# Editing a nanobody against a predicted PAD1/JAB1 protease

The target is a predicted bacterial metal-dependent protease of the PAD1/JAB1 superfamily.

Target sequence: MHIPIALRQEILTHLDACLPQEGCGLLGGKEDRCERFLAIPNELHSPNGFRMDAQAQLQAFLQMEDLGLDLLAFFHSHPRGPQVPSATDVAEFAYPGVVSLICVPDNKNWIVRGFDIRSDQVMEISLIWEK

Starting nanobody, numbered sequentially rather than by an antibody scheme: DVQLVESGGGLVHPGGSLRLSCAASGRTSGIRFVGWFRQAPGKDREFVAAINWKTGSTYYADSVQGRFTISRDNDKNSVYLQMNSLKPEDTAVYYCAAVSPSERSGSSPFKLYWGRGTQVTVSS

Predicted complex (target, then binder):
Amino acid sequence: MHIPIALRQEILTHLDACLPQEGCGLLGGKEDRCERFLAIPNELHSPNGFRMDAQAQLQAFLQMEDLGLDLLAFFHSHPRGPQVPSATDVAEFAYPGVVSLICVPDNKNWIVRGFDIRSDQVMEISLIWEK
Amino acid sequence: DVQLVESGGGLVHPGGSLRLSCAASGRTSGIRFVGWFRQAPGKDREFVAAINWKTGSTYYADSVQGRFTISRDNDKNSVYLQMNSLKPEDTAVYYCAAVSPSERSGSSPFKLYWGRGTQVTVSS
Repeated sequence: MHIPIALRQEILTHLDACLPQEGCGLLGGKEDRCERFLAIPNELHSPNGFRMDAQAQLQAFLQMEDLGLDLLAFFHSHPRGPQVPSATDVAEFAYPGVVSLICVPDNKNWIVRGFDIRSDQVMEISLIWEK
Repeated sequence: DVQLVESGGGLVHPGGSLRLSCAASGRTSGIRFVGWFRQAPGKDREFVAAINWKTGSTYYADSVQGRFTISRDNDKNSVYLQMNSLKPEDTAVYYCAAVSPSERSGSSPFKLYWGRGTQVTVSS
């Protein structure tokens, strides 16, 4: 999956502003290249879990349709780790063919890892940061 | 793909009620959300209500909260919108929409699918 460095910075700025709560959102693009960041409010207001606001999520799908973009990824943060999907993430957010980005703060930086979550397995995928 | 067919629109007096239906067919096993949007003449489509297909959780726009109820019949793959205390401002074309997997592998695993719409008119 290809992600522009500028888009990475937009995602991380949003997630940093949500601390100490989990932040979340969507990435739209074409083929395997992300083009748009869509922040979604976390209904739980919690550092230990997230639930995307359904109205904002549906409106984000409408916006992607209007732009001719496909859903390529969900993203959310784990402010206190772990750097991998939780059991809840696997149980509730398995979207076959859509990448799950797990973002964890690490000192002054962020660690971002991508996963393909299926009902019976989780596989890490390669992220390519592009200028 | 998922196909969506709306029914139940019509003309009612202010304060009246209507029940909209949305029948889903085709590849319904992967549906994540079903919802209703509406579009009045000269305005953008606006969100009305949605139901999470798996959990049954319901969501409403502020303008319809307490007046409209979304529900699902799992056996019939149908979603209903009960509209009570209708106002002239509720006059619009109502569209059923669903978030569901695409048949195209590899490029767009989930898409937004639309019905053709049903007219609701609240006469003043």

All structures and binding outcomes here are computed predictions, not measurements.

## Phenylalanine in place of Ser107

What does an aromatic ring do at this position in the binder's CDR3?

Prediction: The edit is tolerated, and the starting design remains the baseline. Serine only grazes the target's Asp70, and phenylalanine only grazes its Glu31, so the ring seems to find little to pack against.

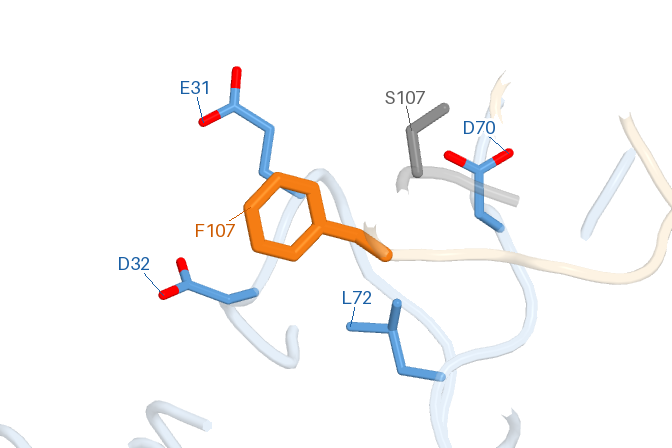
Phenylalanine (orange) in place of Ser107 (gray), with target residues Glu31, Asp32, Asp70 and Leu72 in blue. The close-ups each come from a single predicted structure, whose polar contacts are dashed; a bond that most other predictions lack is treated as absent in the text.

## Tryptophan in place of Phe33, leucine in place of Val99 and Phe110, methionine in place of Ser108

How do these four edits in CDR1 and CDR3 fare together?

Prediction: The combined effect is negative, and the baseline stands. The binder shifts, and Trp33 trades the target's Ala54 and Gln57 for Leu58 and a hydrogen bond to Tyr95. Leu99 keeps target Phe61, and Leu110 adds Leu71 to Tyr95 and Val98, but Met108 leaves Asp70 for glancing contacts. The binder's Pro109 and Leu112 also lose packing. No single edit can be blamed.

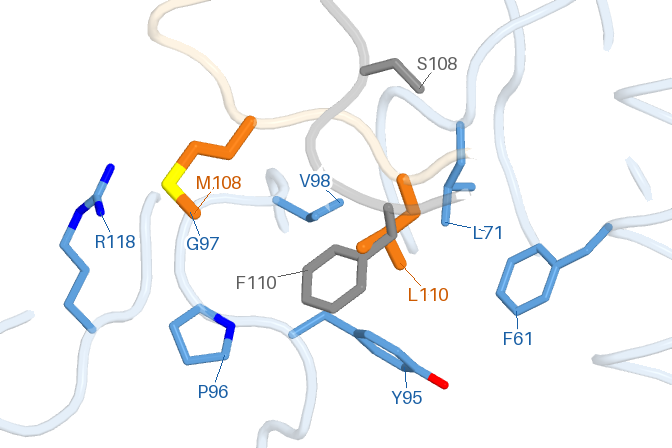
Leucine in place of Phe110 and methionine in place of Ser108, with target residues including Leu71, Tyr95 and Val98.

## Glutamine in place of Ser57

Does a longer polar side chain matter here in CDR2?

Prediction: The effect is neutral, so the edit is not kept. Serine has no stable contact, and glutamine merely brushes the target's Glu43 and Arg51, suggesting a peripheral position.

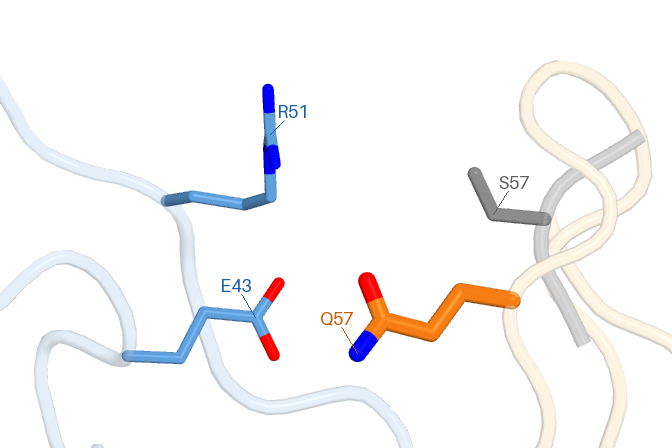
Glutamine in place of Ser57, with target Glu43 and Arg51.

## Aspartate in place of Ser108

What follows from a negative charge at this CDR3 position?

Prediction: The edit is damaging and is dropped. Serine rests against the target's Asp70, whereas aspartate only skims Pro96 and Val98. Repulsion between the two carboxylates is a plausible cause. The binder's Arg32 also exchanges its hydrogen bond to the target's Ala94 backbone for one to Gln57.

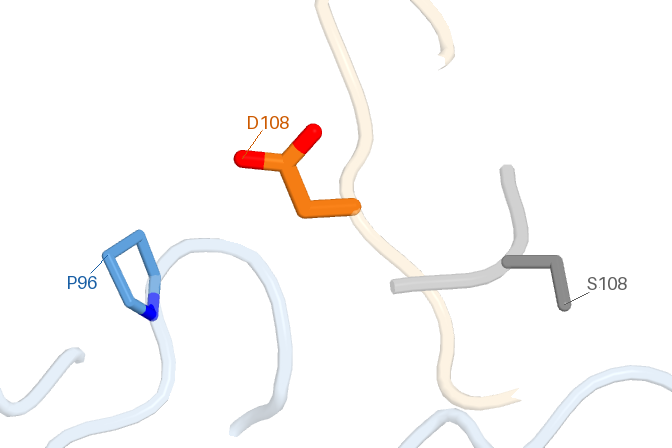
Aspartate in place of Ser108, with target Pro96 and the old binder laid onto the new pose.

## Glutamine in place of Ser107

How does the binder respond to an amide here?

Prediction: The mutant is level with the baseline, which stays. Serine's faint contact with target Asp70 disappears and glutamine makes no lasting one, again suggesting that this side chain contributes little.

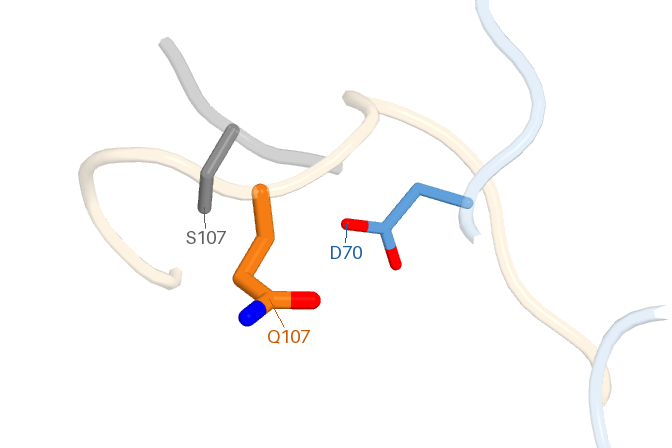
Glutamine in place of Ser107, with target Asp70.

## Isoleucine in place of Leu112

Does moving a side-chain branch in CDR3 make a difference?

Prediction: The effect is negative, and leucine stays. Leucine lies against Phe61 and Leu62 on a target helix, while isoleucine touches Phe61 and Glu65. Branching nearer the backbone may fit this spot less well. The binder's Arg104 and Lys111 gain salt bridges to target Asp70, so the contacts alone do not fully explain the decline.

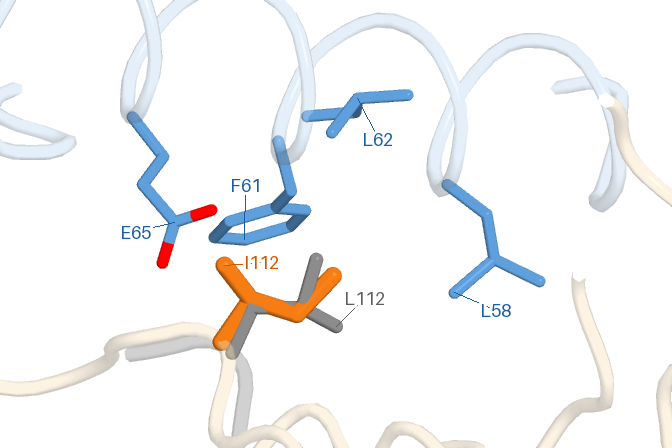
Isoleucine in place of Leu112, with target Leu58, Phe61, Leu62 and Glu65.

## Tryptophan in place of Phe110

What happens with a larger aromatic ring in CDR3?

Prediction: The edit is advantageous, and this mutant becomes the baseline. Phenylalanine packs against Tyr95 and Val98 in a target loop. Tryptophan keeps both, adds Pro96 and hydrogen-bonds to that proline's backbone. Its broader ring and NH donor probably suit a nonpolar surface with an available carbonyl. The gain comes even though the binder's Arg32 loses its hydrogen bond to target Ala94.

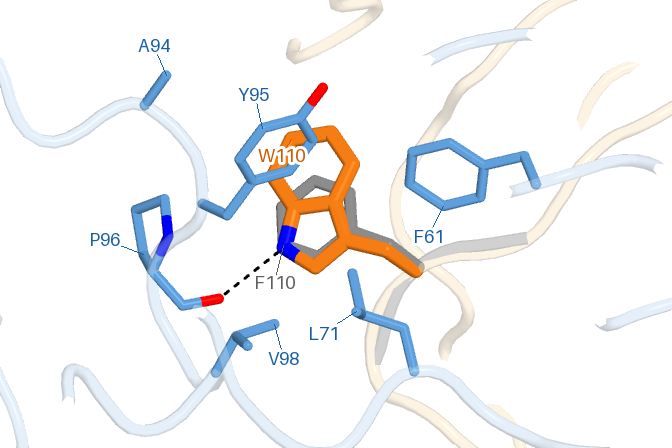
Tryptophan in place of Phe110, with target residues including Tyr95, Pro96 and Val98.

## Valine in place of Arg32

What if this long, charged CDR1 residue becomes short and nonpolar?

Prediction: The edit is tolerated but not carried forward. Valine touches the target's Ala94 and Tyr95 just as arginine does, so the charge appears dispensable. Elsewhere, the binder's Val99 gains target Tyr95, while Pro109 loses Gly97 and Val98.

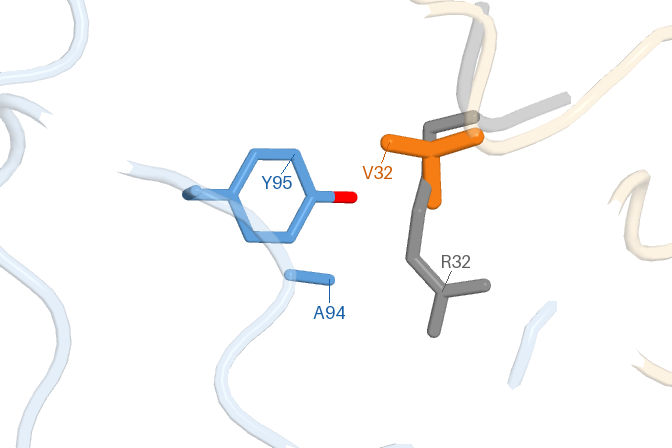
Valine in place of Arg32, with target Ala94 and Tyr95.

## Arginine in place of Trp110

How does a flexible, charged hydrogen-bond donor compare with the indole ring?

Prediction: The effect is strongly negative, and tryptophan stays. Tryptophan packs against the target's Tyr95, Pro96 and Val98 and bonds to the Pro96 backbone. With arginine, no reliable binding pose emerges, so its contacts cannot be described. Losing the ring and bringing charge to a largely nonpolar site are likely causes.

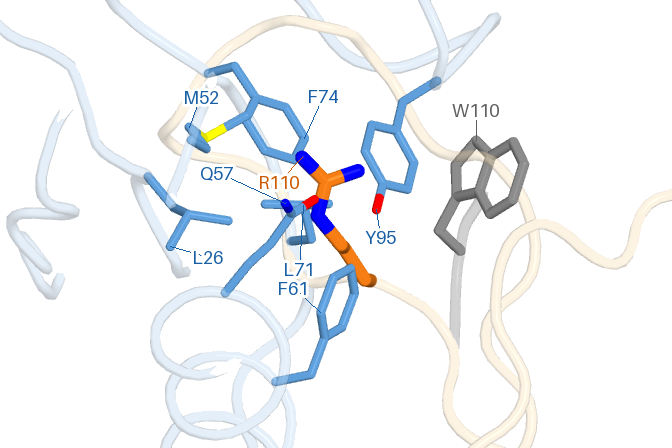
Arginine in place of Trp110, laid onto the earlier design's pose, with target residues including Phe61, Leu71 and Tyr95.

## Lysine in place of Val99, alanine in place of Ser107, glutamine in place of Pro109, methionine in place of Leu112

What do four simultaneous CDR3 edits do?

Prediction: The set is tolerated, and the baseline is unchanged. The binder repositions, with Lys99 only grazing target Phe61, Leu71 and Tyr95, and Ala107 making no steady contact. Gln109 gives up Gly97 and Val98, and Met112 exchanges Phe61 and Leu62 for Glu65. Other binder residues may compensate: Phe33 reaches target Phe61, Arg45 reaches Leu62, and Arg32 again bonds to the Ala94 backbone.

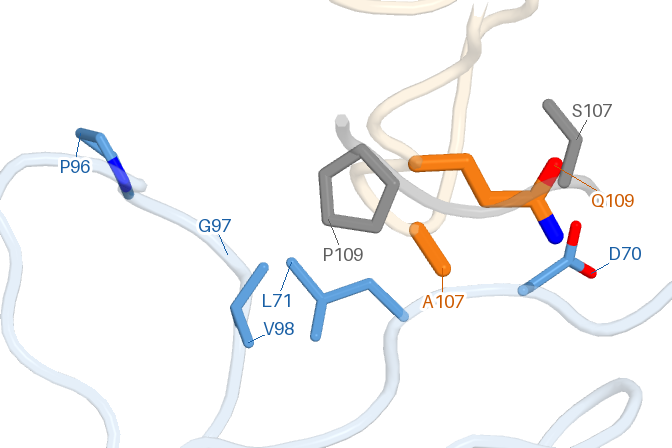
Glutamine in place of Pro109 and alanine in place of Ser107, with target residues including Asp70, Gly97 and Val98.

## Phenylalanine in place of Arg32

How does an aromatic residue fare at this CDR1 position?

Prediction: There is no clear effect, and arginine stays. Both side chains lie against the target's Ala94 and Tyr95. As with valine, this suggests that quite different shapes can supply the contact.

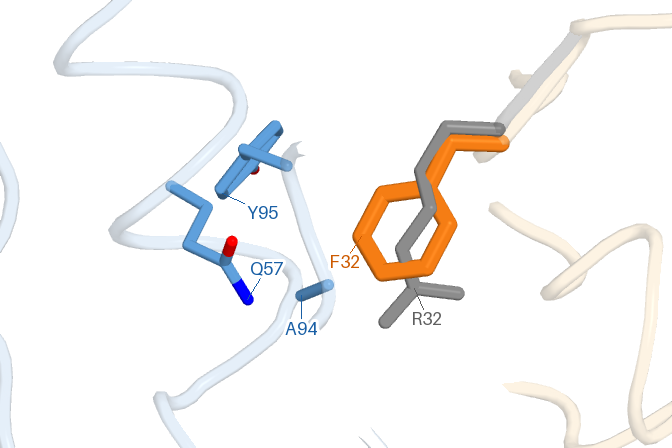
Phenylalanine in place of Arg32, with target Gln57, Ala94 and Tyr95.

## Isoleucine in place of Phe33

What does exchanging a ring for a branched chain do in CDR1?

Prediction: The effect is positive, and the mutant is the new baseline. In the preceding baseline, phenylalanine touches Ala54 and Leu58 on the target helix, and isoleucine adds Gln57. The smaller side chain may let its neighbours settle differently: the binder's Tyr59 now hydrogen-bonds to target Glu43, and Arg32 trades its packing for a bond to the Ala94 backbone.

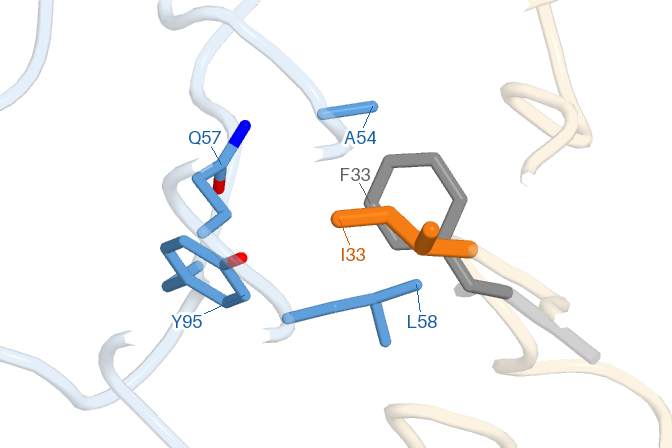
Isoleucine in place of Phe33, with target Ala54, Gln57, Leu58 and Tyr95.

## Lysine in place of Arg32, isoleucine in place of Val99, glycine in place of Ser105, lysine in place of Ser107

How do one CDR1 edit and three CDR3 edits combine?

Prediction: Together they are advantageous, and all four enter the baseline. Lys32 retains the bond to the target's Ala94 backbone and adds packing on Tyr95. Where valine touches target Phe61 and Tyr95, Ile99 spans Gln57, Leu58 and Phe61. Position 105 has no stable contact either way, and position 107 leaves target Glu31 to brush Asp70. Fuller coverage of the helix may help, but no edit is isolated.

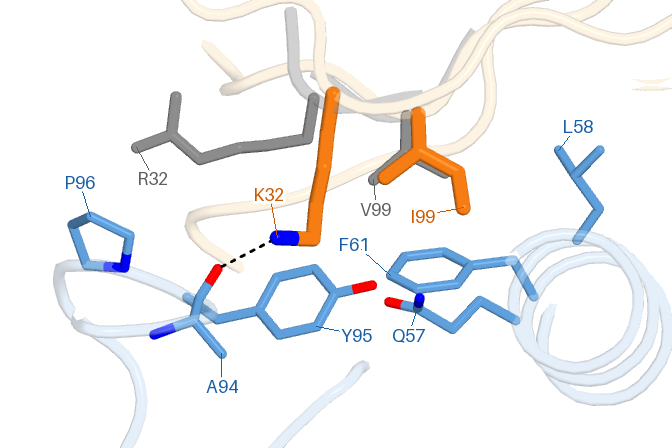
Isoleucine in place of Val99 and lysine in place of Arg32, with target residues including Gln57, Leu58, Phe61, Ala94 and Tyr95.

## Phenylalanine in place of Lys32, leucine in place of Ile33, methionine in place of Tyr59, aspartate in place of Ile99

What comes of editing all three CDRs at once?

Prediction: The combination is severely damaging and is discarded. Phe32 loses the hydrogen bond to target Ala94, while Leu33 keeps isoleucine's partners. Met59 cannot repeat tyrosine's bond to target Glu43 and lies along Asp53, Ala54 and Gln55. Asp99 bonds to target Tyr95 but abandons Gln57 and Leu58. A carboxylate beside target Phe61 and the lost bonds could each be costly, though their shares are unknown.

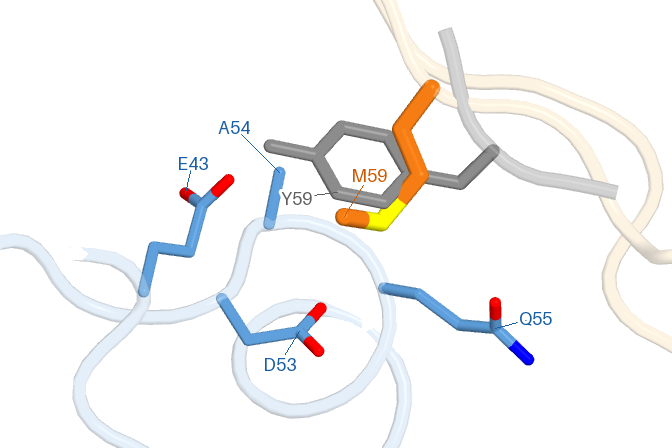
Methionine in place of Tyr59, with target Glu43, Asp53, Ala54 and Gln55.

## Asparagine in place of Trp110

What does a small, neutral hydrogen-bond donor do here?

Prediction: The effect is sharply negative, so the baseline holds. Tryptophan now touches the target's Phe61, Tyr95 and Pro96 and bonds to the Pro96 backbone. Asparagine retains only Phe61, and the binder's Lys32 loses its bond to target Ala94. The amide seems too small and polar to bridge helix and loop.

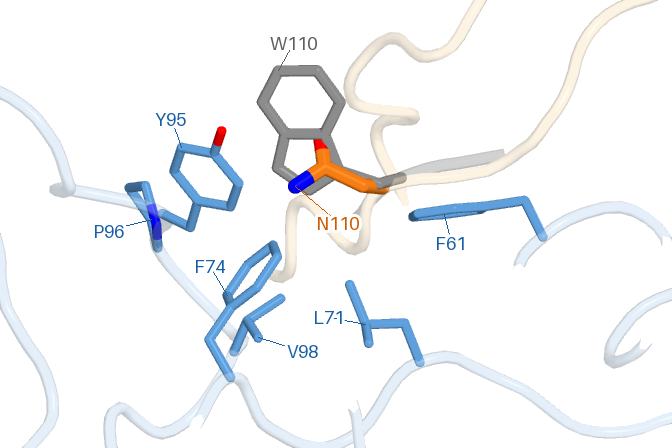
Asparagine in place of Trp110, with target residues including Phe61, Tyr95 and Pro96.

## Aspartate in place of Ser29, isoleucine in place of Lys54 and Ser108, leucine in place of Glu103

How does the binder take one new acid and three new nonpolar side chains?

Prediction: The set is tolerated but not adopted. Binder positions 29, 54 and 103 have no persistent contact before or after. Ser108 packs against target Asp70 and bonds to the Leu71 backbone, whereas isoleucine only skims Pro96 and Val98. Those serine contacts therefore appear dispensable in this combination.

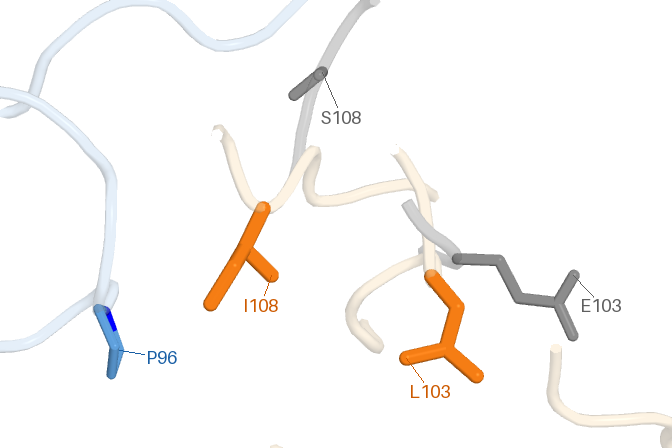
Isoleucine in place of Ser108 and leucine in place of Glu103, with target Pro96 and the old binder laid onto the new pose.

## What this target wants from a binder

The best design carries Lys32, Ile33, Ile99, Gly105, Lys107 and Trp110. It is predicted to be far better than the start, with a confidently modelled interface.

Final sequence: DVQLVESGGGLVHPGGSLRLSCAASGRTSGIKIVGWFRQAPGKDREFVAAINWKTGSTYYADSVQGRFTISRDNDKNSVYLQMNSLKPEDTAVYYCAAISPSERGGKSPWKLYWGRGTQVTVSS

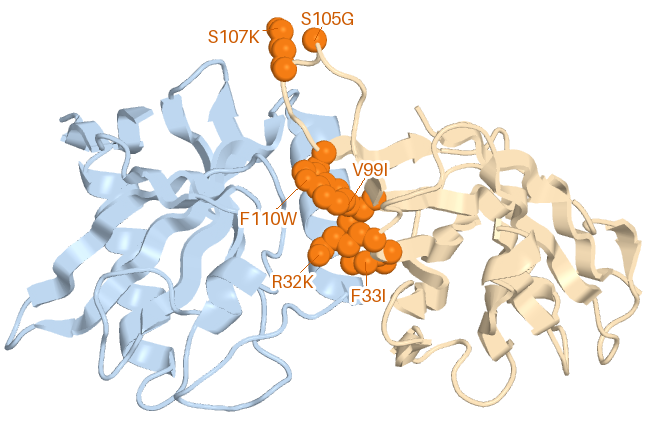
The final complex, with the target pale blue, the binder pale orange and side chains that differ from the start as orange spheres.

The predictions favor nonpolar coverage of the target helix from Ala54 to Leu62. Isoleucine at binder position 33 helps on its own, isoleucine at 99 belongs to a favorable combination, and leucine is preferred to isoleucine at 112. The framework's Phe37, Phe47 and Trp114, never edited, complete this surface.

The clearest preference is for tryptophan at binder position 110, which links the target's Phe61 to Tyr95 and Pro96 and bonds to the loop backbone. Further hydrogen bonds run from the binder's Lys32 to target Ala94, Tyr59 to Glu43, Ser108 to Leu71 and Trp114 to Glu65, though none is shown to be essential. Binder positions 32 and 107 accept varied side chains.

The predictions argue against arginine or asparagine at binder position 110 and aspartate at 108. Aspartate at 99 is suspect too, but appears only alongside other edits.